# Substitutions in a nanobody against an SMc04008-like domain-containing protein

Target, an SMc04008-like domain-containing protein: MDDQTRLELEAAAFRTLRAHLMEKRADVQNIDMMNLAGFCRNCLSRWVQEAANARGIEMSKEDAREMFYGMPYDDWKAQNQTEASADQQAAFTKSFAENVGPKD

Starting nanobody, numbered sequentially along the chain: QVQLVESGGGLVQPRGSLRLSCAASGFPISKYGMSWYRQAPGKEREMVSTIFVSTGSTNYSDSVKGRFTISRDNAKNTVYLHMNSLKPEDTAVYYCNALGLPSLPWGQGTQVTVSS

Predicted starting complex, target first:
């Protein structure tokens, strides 16, 4: 397998990963991805930005996020952050109660 | 319904110029990053240029930087690609699309052919 074919395969896999995270599993929260795997959608956008900058391509954080999310990140966050944030808070509240001890 | 219609392609001599247009209907281009792509025979579609909403900045592939300019006219709901110093390697079908509208169908594209 030559270098060009290998690069094309890696790019195709990345496009599949992005589509999975943005279309099939848009419900998964970035904080949960970070807690589980140590990276999230914002990490992926930053890695693209870093690779661009290393090649002399000027790319801001906002533009890299727009490229990954398909829209300005704050707009995506507003559309996709709902009851999952409440569930995360409930899990935190439960964990706090279990680890701090009984209430009076 | 959402639609993109590319136009402005043609046969041009090397070092010539063309302006491509991408007329959008059914959605406002002002809310989305817009990109031009091209596909030469036997090759995968490749991104040529992007204009971002977040900053208004533009990016270009190395192969077209300094020769091509992307712009938008939000009032006409149209994106442009100004192509200068054309080379035979620029021969392809050119398409536009929006970032963040994955269900947006590709248009038919517009053929650009650069030959002596």
């Amino acid at each position: 397998m030559d270098d060009q074919t290998r690069l094309e395969l890696e790019a195709a896999a990345f496009r599949t990963l992005r589509a999975h995270l943005m279309e099939k599993r848009a419900d998964v929260q970035n904080i949960d991805m970070m807690n589980l795997a140590g990276f999230c959608r914002n990490c992926l956008s930053r890695w693209v930005q870093e690779a661009a900058n290393a090649r002399g391509i000027e790319m801001s954080k906002e533009d890299a996020r727009e490229m990954f999310y398909g829209m300005p990140y704050d707009d995506w966050k507003a559309q996709n952050q709902t009851e999952a944030s409440a569930d995360q808070q409930a899990a935190f509240t439960k964990s706090f109660a279990e680890n701090v001890g009984p209430k009076d | 319904q959402v639609q993109l219609v590319e136009s402005g392609g043609g046969l041009v001599q090397p070092r010539g110029s063309l302006r491509l247009s991408c007329a959008a209907s059914g959605f406002p281009i002002s809310k989305y990053g817009m990109s031009w792509y091209r596909q030469a025979p036997g090759k995968e579609r490749e991104m040529v240029s992007t204009i971002f909403v977040s900053t208004g900045s533009t990016n270009y592939s190395d192969s077209v930087k300094g020769r091509f300019t992307i712009s938008r006219d939000n009032a006409k709901n149209t994106v442009y690609l100004h192509m200068n110093s054309l080379k035979p390697e620029d021969t392809a079908v050119y398409y536009c699309n929006a970032l963040g509208l994955p269900s947006l169908p590709w248009g038919q594209g517009t053929q650009v052919t650069v030959s002596s």

All structures and effects on binding were computed, not measured, and reflect how a structure prediction model rated the interface.

## Trial 1: T55Q + L99N

Binder T55 in CDR2 packed against and hydrogen-bonded to target D63, while L99 in CDR3 rested on target G70. The variant scored far below the starting design. It could not be placed reliably, leaving the responsible substitution unclear.

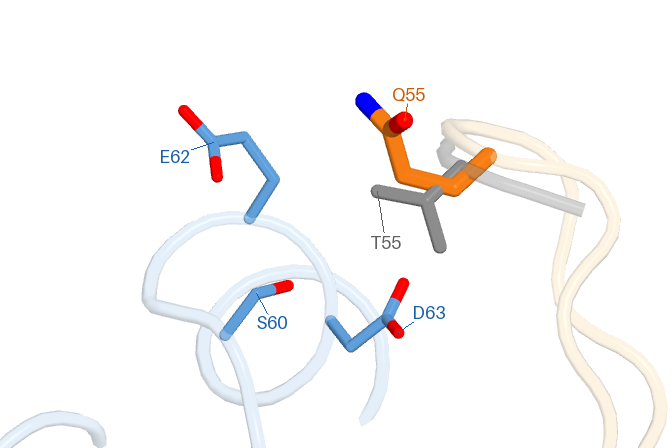
T55Q near target S60, E62 and D63, with the old side chain gray, the new one orange and target residues blue. Only one of the repeated predictions is pictured each time, with dashes for its possible hydrogen bonds; a bond that most other predictions lack is treated as absent in the text.

## Trial 2: F52R + T55N

In CDR2, F52 lay across target D63, E66 and M67, and T55 bonded to target D63. Replacing both was predicted to weaken binding greatly. No dependable pose emerged, suggesting that positive charge might not replace aromatic packing, even on an acidic helix.

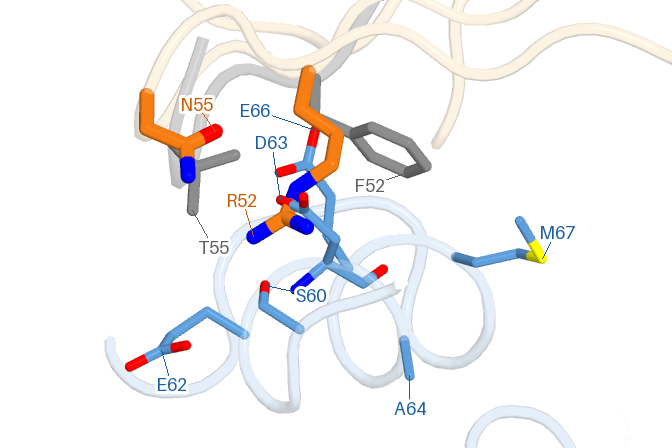
F52R + T55N overlaid on the earlier pose, near target D63, E66 and M67.

## Trial 3: S54H + N59W

CDR2's S54 packed against target E62 and hydrogen-bonded to E66, whereas binder N59 only grazed target I57, E58 and M59. This pair scored far below the start. Its placement was uncertain; either larger side chain may have crowded the interface.

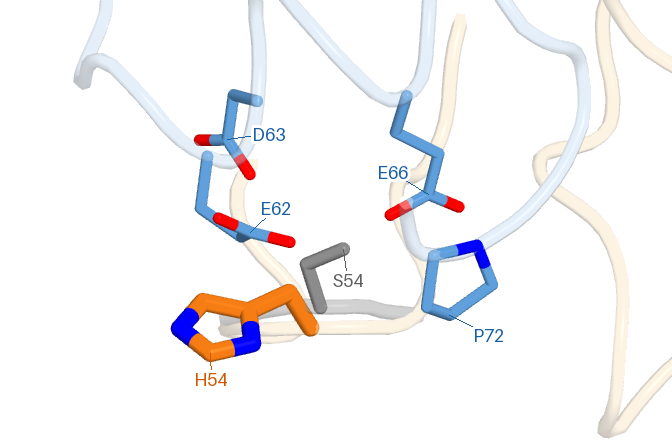
S54H beside target E62, D63 and E66.

## Trial 4: S54I + P102R

Binder S54, a partner of target E66, changed alongside CDR3's P102, which touched target E23. Predicted binding was much weaker, with no reliable pose. Isoleucine lacks serine's hydrogen-bonding hydroxyl, a plausible cost, although the arginine may also have contributed.

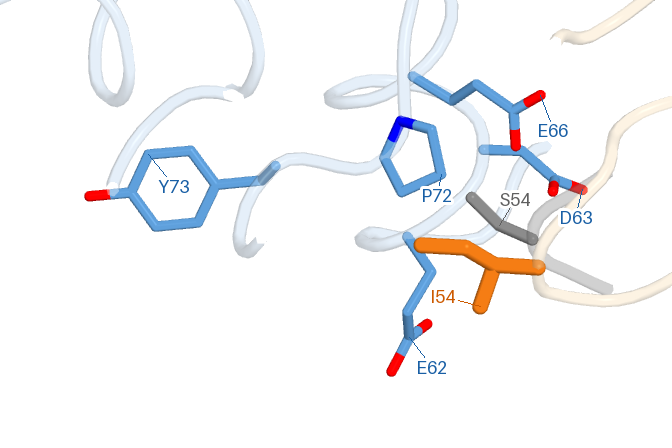
S54I beside target E62, E66 and P72.

## Trial 5: F52Q

Glutamine replaced the CDR2 ring covering target D63, E66 and M67. Alone, this substitution scored far below the start. The binder had no convincing placement, probably because a flexible amide could not supply the ring's broad packing surface.

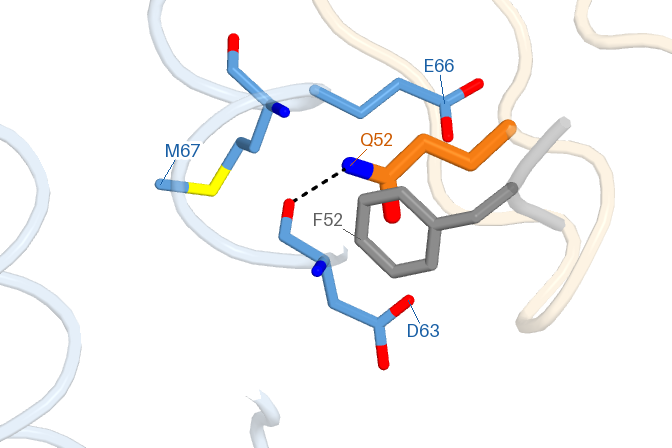
F52Q with target D63, E66 and M67.

## Trial 6: Y32P

Y32 in CDR1 made only glancing contact with target E66 and G70. Proline was predicted to strengthen binding, giving a new best design so far. P32 remained peripheral, but binder L99 gained packing against target E66 and a backbone hydrogen bond to target R18, which binder L101 now also touched. Proline's restricted backbone may have helped seat the neighbouring loops.

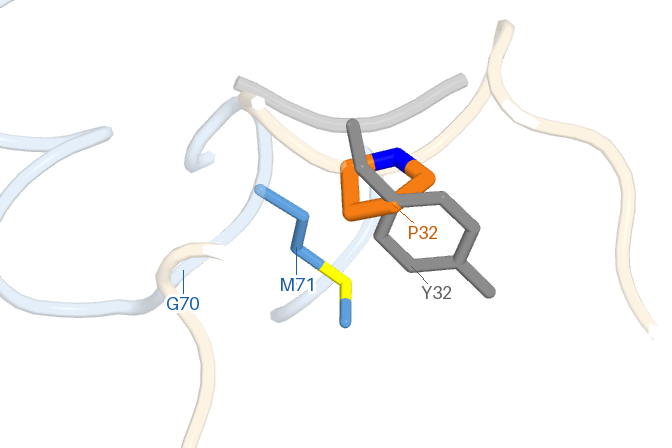
Y32P near target G70 and M71.

## Trial 7: K31R + T55S + P102Y

In the P32 design, CDR1's K31 brushed target M71 and P72, binder T55 bonded to target D63, and binder P102 met target E23. The triple substitution scored far below the best design so far. Without a trustworthy pose, contacts could not explain why.

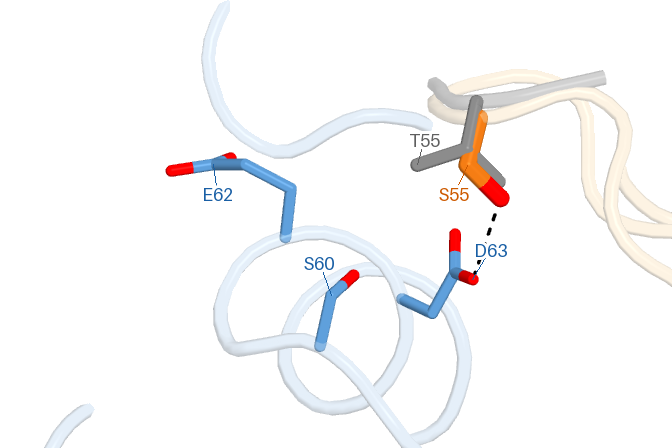
T55S near target S60, E62 and D63.

## Trial 8: I51D

I51 in CDR2 scarcely reached target E66. Aspartate left predicted binding about unchanged and was not kept. D51 made no consistent target contact, which may explain the tolerance, although binder L99 lost its bond to target R18.

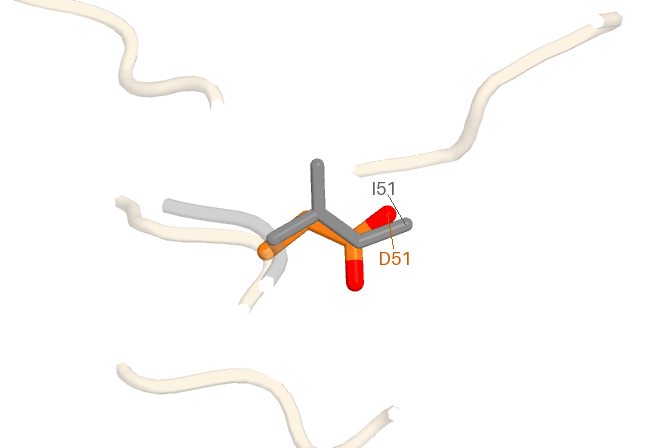
I51D, with no target residue close enough to draw.

## Trial 9: T55S + G100N + P102Y

Binder T55 engaged target D63; in CDR3, G100 skimmed target R18, Y69 and G70, and P102 leaned on target E23. This combination scored above the best design so far, and all three substitutions were carried forward.

S55 retained the hydrogen bond to target D63, and N100 packed against target G70 and M71. Binder Y102 spread across target R18, A19, M22, E23 and Y69, hydrogen-bonding to the Y69 backbone and, through its own backbone, to E23. Binder S103 also bonded to target E23, while binder L101 lost packing. Since T55S and P102Y had also appeared in trial 7, the difference presumably lay in adding G100N or omitting K31R.

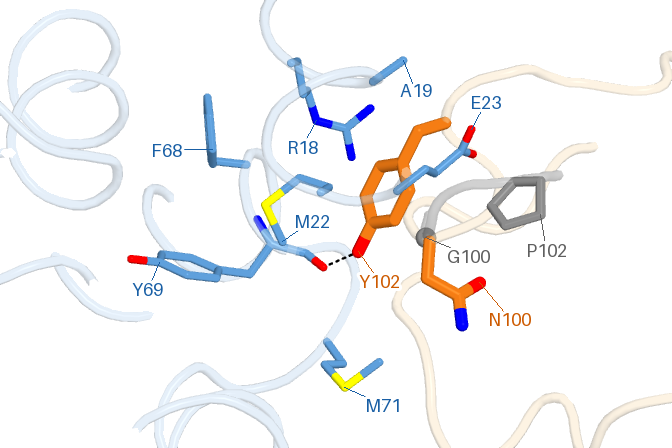
G100N + P102Y among target R18, M22, E23, Y69 and M71.

## Trial 10: S57W + Y102F + S103K

CDR2's S57 hydrogen-bonded to target D63, while binder Y102 and S103 held the helix around target E23. The variant was predicted to bind far more weakly than the best design so far. In a shifted pose, W57 packed against target I57, M59 and D63, but binder F102 and K103 largely disengaged. Lost hydroxyls or added bulk could have been responsible.

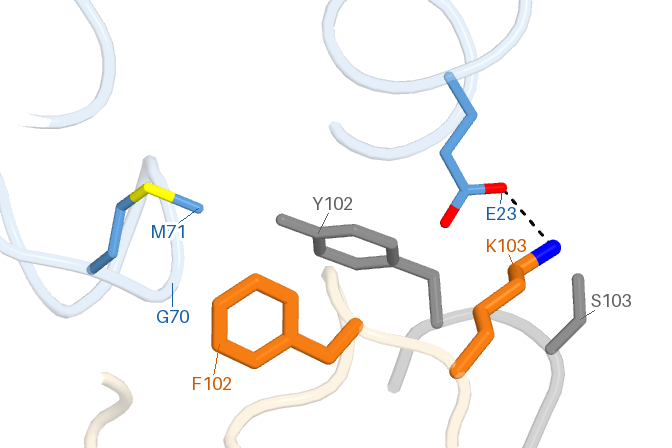
Y102F + S103K near target E23, G70 and M71, with the old binder overlaid on the new pose.

## Trial 11: G33Y + F52M + Y102F

CDR1's G33 made backbone hydrogen bonds to target E66 and G70, and binder F52 and Y102 each covered a target helix. Together, the substitutions scored far below the best design so far. No pose was dependable; crowding at position 33 and loss of the F52 ring or Y102 hydroxyl were all possible causes.

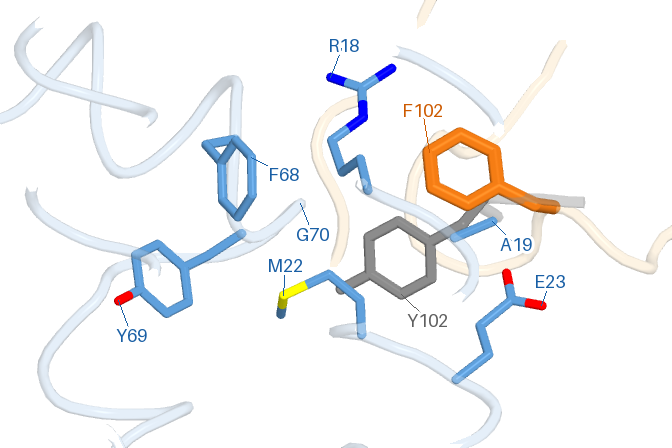
Y102F near target R18, M22, E23 and Y69.

## Trial 12: S57D + N59S + L101Y

Binder S57 bonded to target D63, binder N59 had no stable contact, and CDR3's L101 grazed target E23. The changes were predicted to weaken binding sharply. Neither S59 nor Y101 engaged the target, and binder Y102 lost packing against target R18 and M22. Binder D57 sat near target D63, suggesting repulsion between carboxylates.

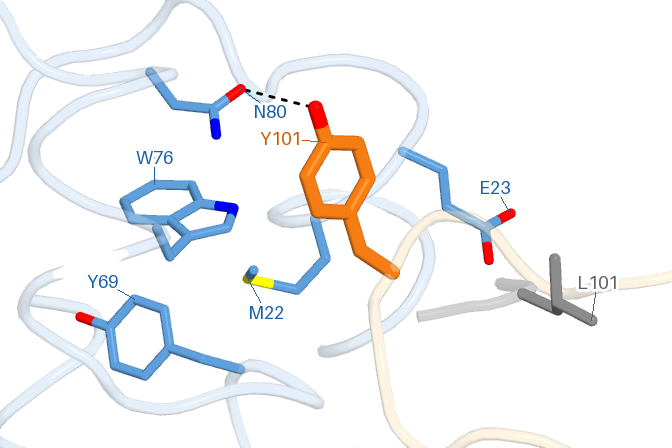
L101Y near target M22, E23 and Y69, with the old binder overlaid on the new pose.

## Trial 13: K31R + V53G

Binder K31 lightly touched target M71 and P72; CDR2's V53 packed against that proline and made a backbone bond to target E66. The pair scored far below the best design so far. The pose moved, R31 met target P72, and binder G33 lost its backbone bonds. G53 hardly reached the target, and its flexibility may have loosened CDR2.

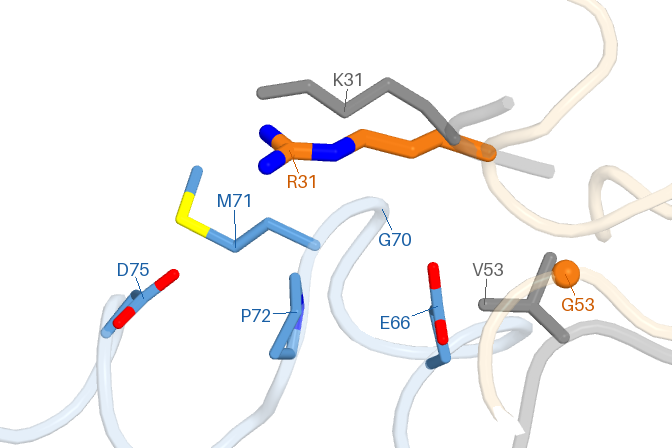
K31R + V53G near target E66, M71 and P72, with the old binder overlaid on the new pose.

## Trial 14: Y102S + S103P

Both CDR3 residues hydrogen-bonded to target E23, with Y102 also covering the surrounding helix. Weaker binding was predicted for their replacements. The binder shifted, leaving S102 just brushing target R15 and R18, and binder P103 without lasting contact. The missing ring and proline's inability to donate hydrogen bonds were plausible causes.

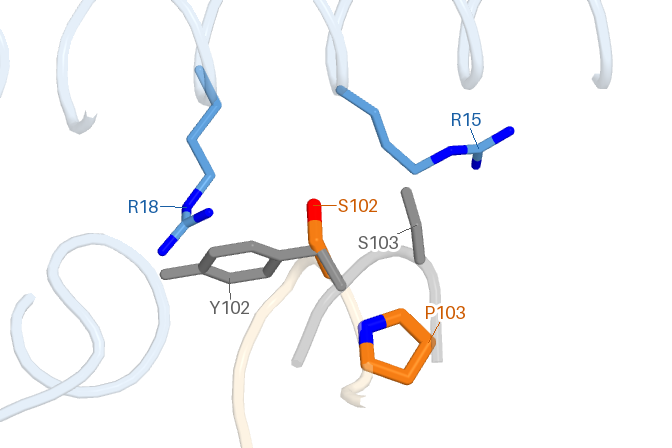
Y102S + S103P near target R15 and R18, with the old binder overlaid on the new pose.

## Trial 15: K31R + L104G

Binder K31 lay at the edge of target M71 and P72, while CDR3's L104 had no consistent partner. The variant was predicted to bind more tightly and became the best design so far. R31 hydrogen-bonded to target Q79, and G104 stayed out of contact. Binder Y102 gained bonds to the target backbone at F68 and G70 but lost packing against Y69. Arginine's reach, glycine's flexibility or both may have helped.

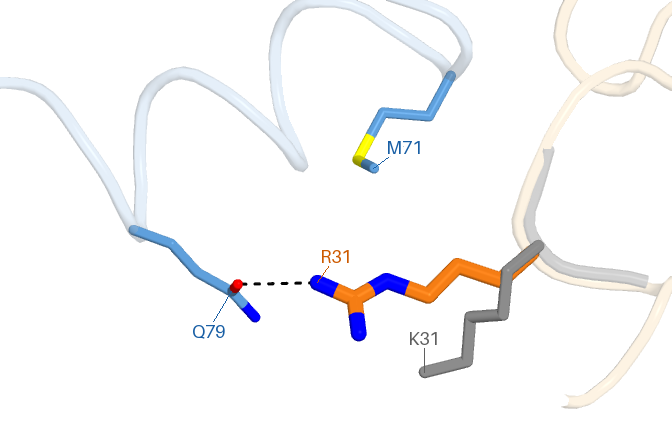
K31R with target M71 and Q79.

## Trial 16: Y102S

Binder Y102 now bridged target R18, A19, M22 and E23 and the target backbone from F68 to G70. Serine scored below tyrosine. S102 hydrogen-bonded to target R18 but was apparently too short to span both surfaces, and binder R31 lost its bond to target Q79.

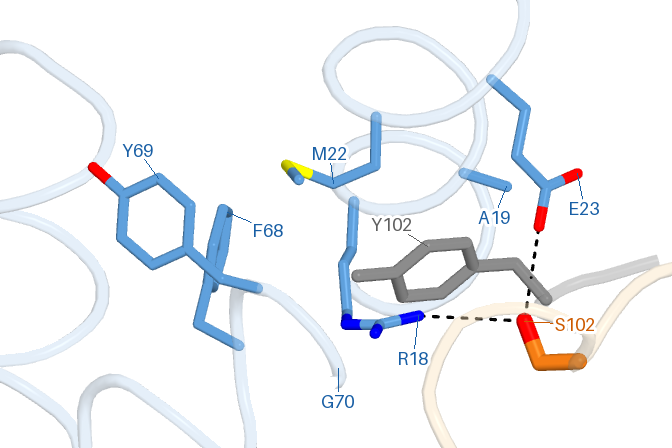
Y102S among target R18, M22, E23 and Y69.

## Trial 17: N100L

N100 in CDR3 rested against target G70 and M71. Leucine was predicted to weaken binding greatly. It kept only the G70 contact, a modest change that did not fully explain the drop; a polar amide may suit this target loop better.

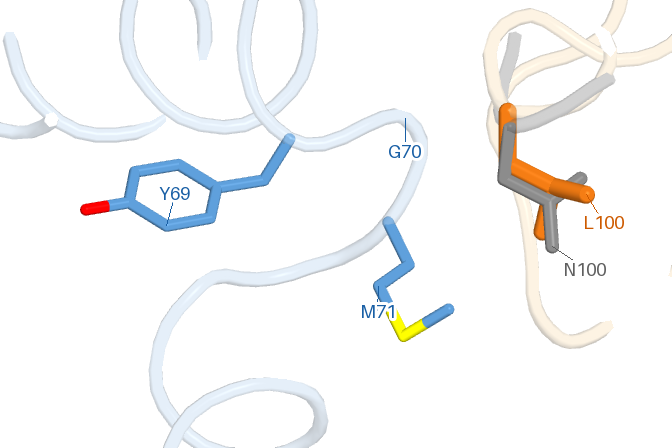
N100L beside target Y69, G70 and M71.

## Trial 18: V53H + S54L + S57R

In CDR2, V53 and S54 hydrogen-bonded to target E66, and S57 to target D63. Enlarging all three produced a variant that scored far below the best design so far. It lacked a reliable pose, consistent with crowding or lost hydroxyl bonds.

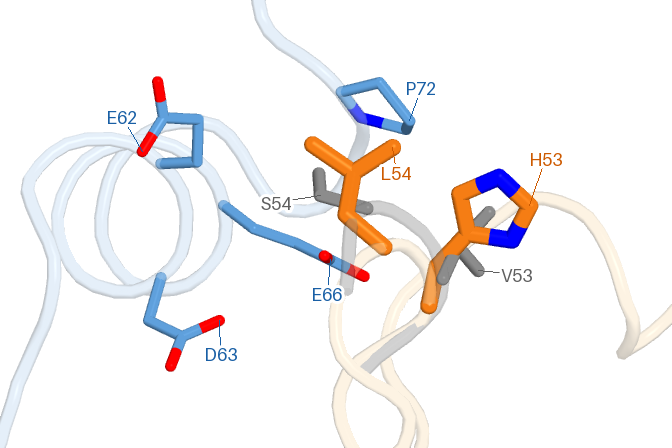
V53H + S54L near target E62, D63, E66 and P72.

## Y32P + T55S + G100N + P102Y + K31R + L104G

The best design overall came from trial 15 and scored far above the start, with moderate confidence in its predicted interface.

Final sequence: QVQLVESGGGLVQPRGSLRLSCAASGFPISRPGMSWYRQAPGKEREMVSTIFVSSGSTNYSDSVKGRFTISRDNAKNTVYLHMNSLKPEDTAVYYCNALNLYSGPWGQGTQVTVSS

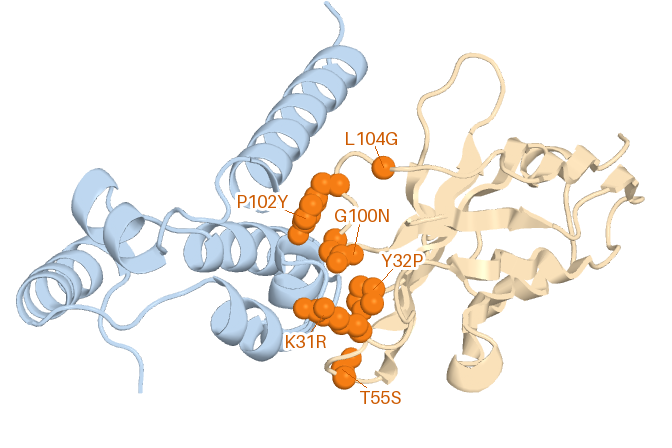
The final complex, with the target pale blue, the binder pale orange and substituted side chains as orange spheres.

The predictions favor a binder that engages two target surfaces. Along the acidic helix bearing target E62, D63 and E66, they favor binder F52 for aromatic packing and small hydroxyl side chains at binder positions 54, 55 and 57. Binder G33 and V53 supply backbone bonds to target E66, while binder L99 and N100 cover the loop at target G70, with asparagine strongly preferred to leucine at position 100.

At the helix spanning target R18 to E23, they favor binder Y102, whose ring packs broadly while its hydroxyl reaches the target backbone at F68 to G70, supported by binder S103 bonding to target E23. Binder P32 appears to help indirectly, and R31 reaches target Q79, although it was favored only together with G104.

The predictions argue most directly against replacing the rings at binder positions 52 and 102 with smaller polar groups. Less certainly, because these substitutions came in combinations, they disfavor bulk at positions 33, 54 and 57, glycine at 53, and negative charge beside target D63.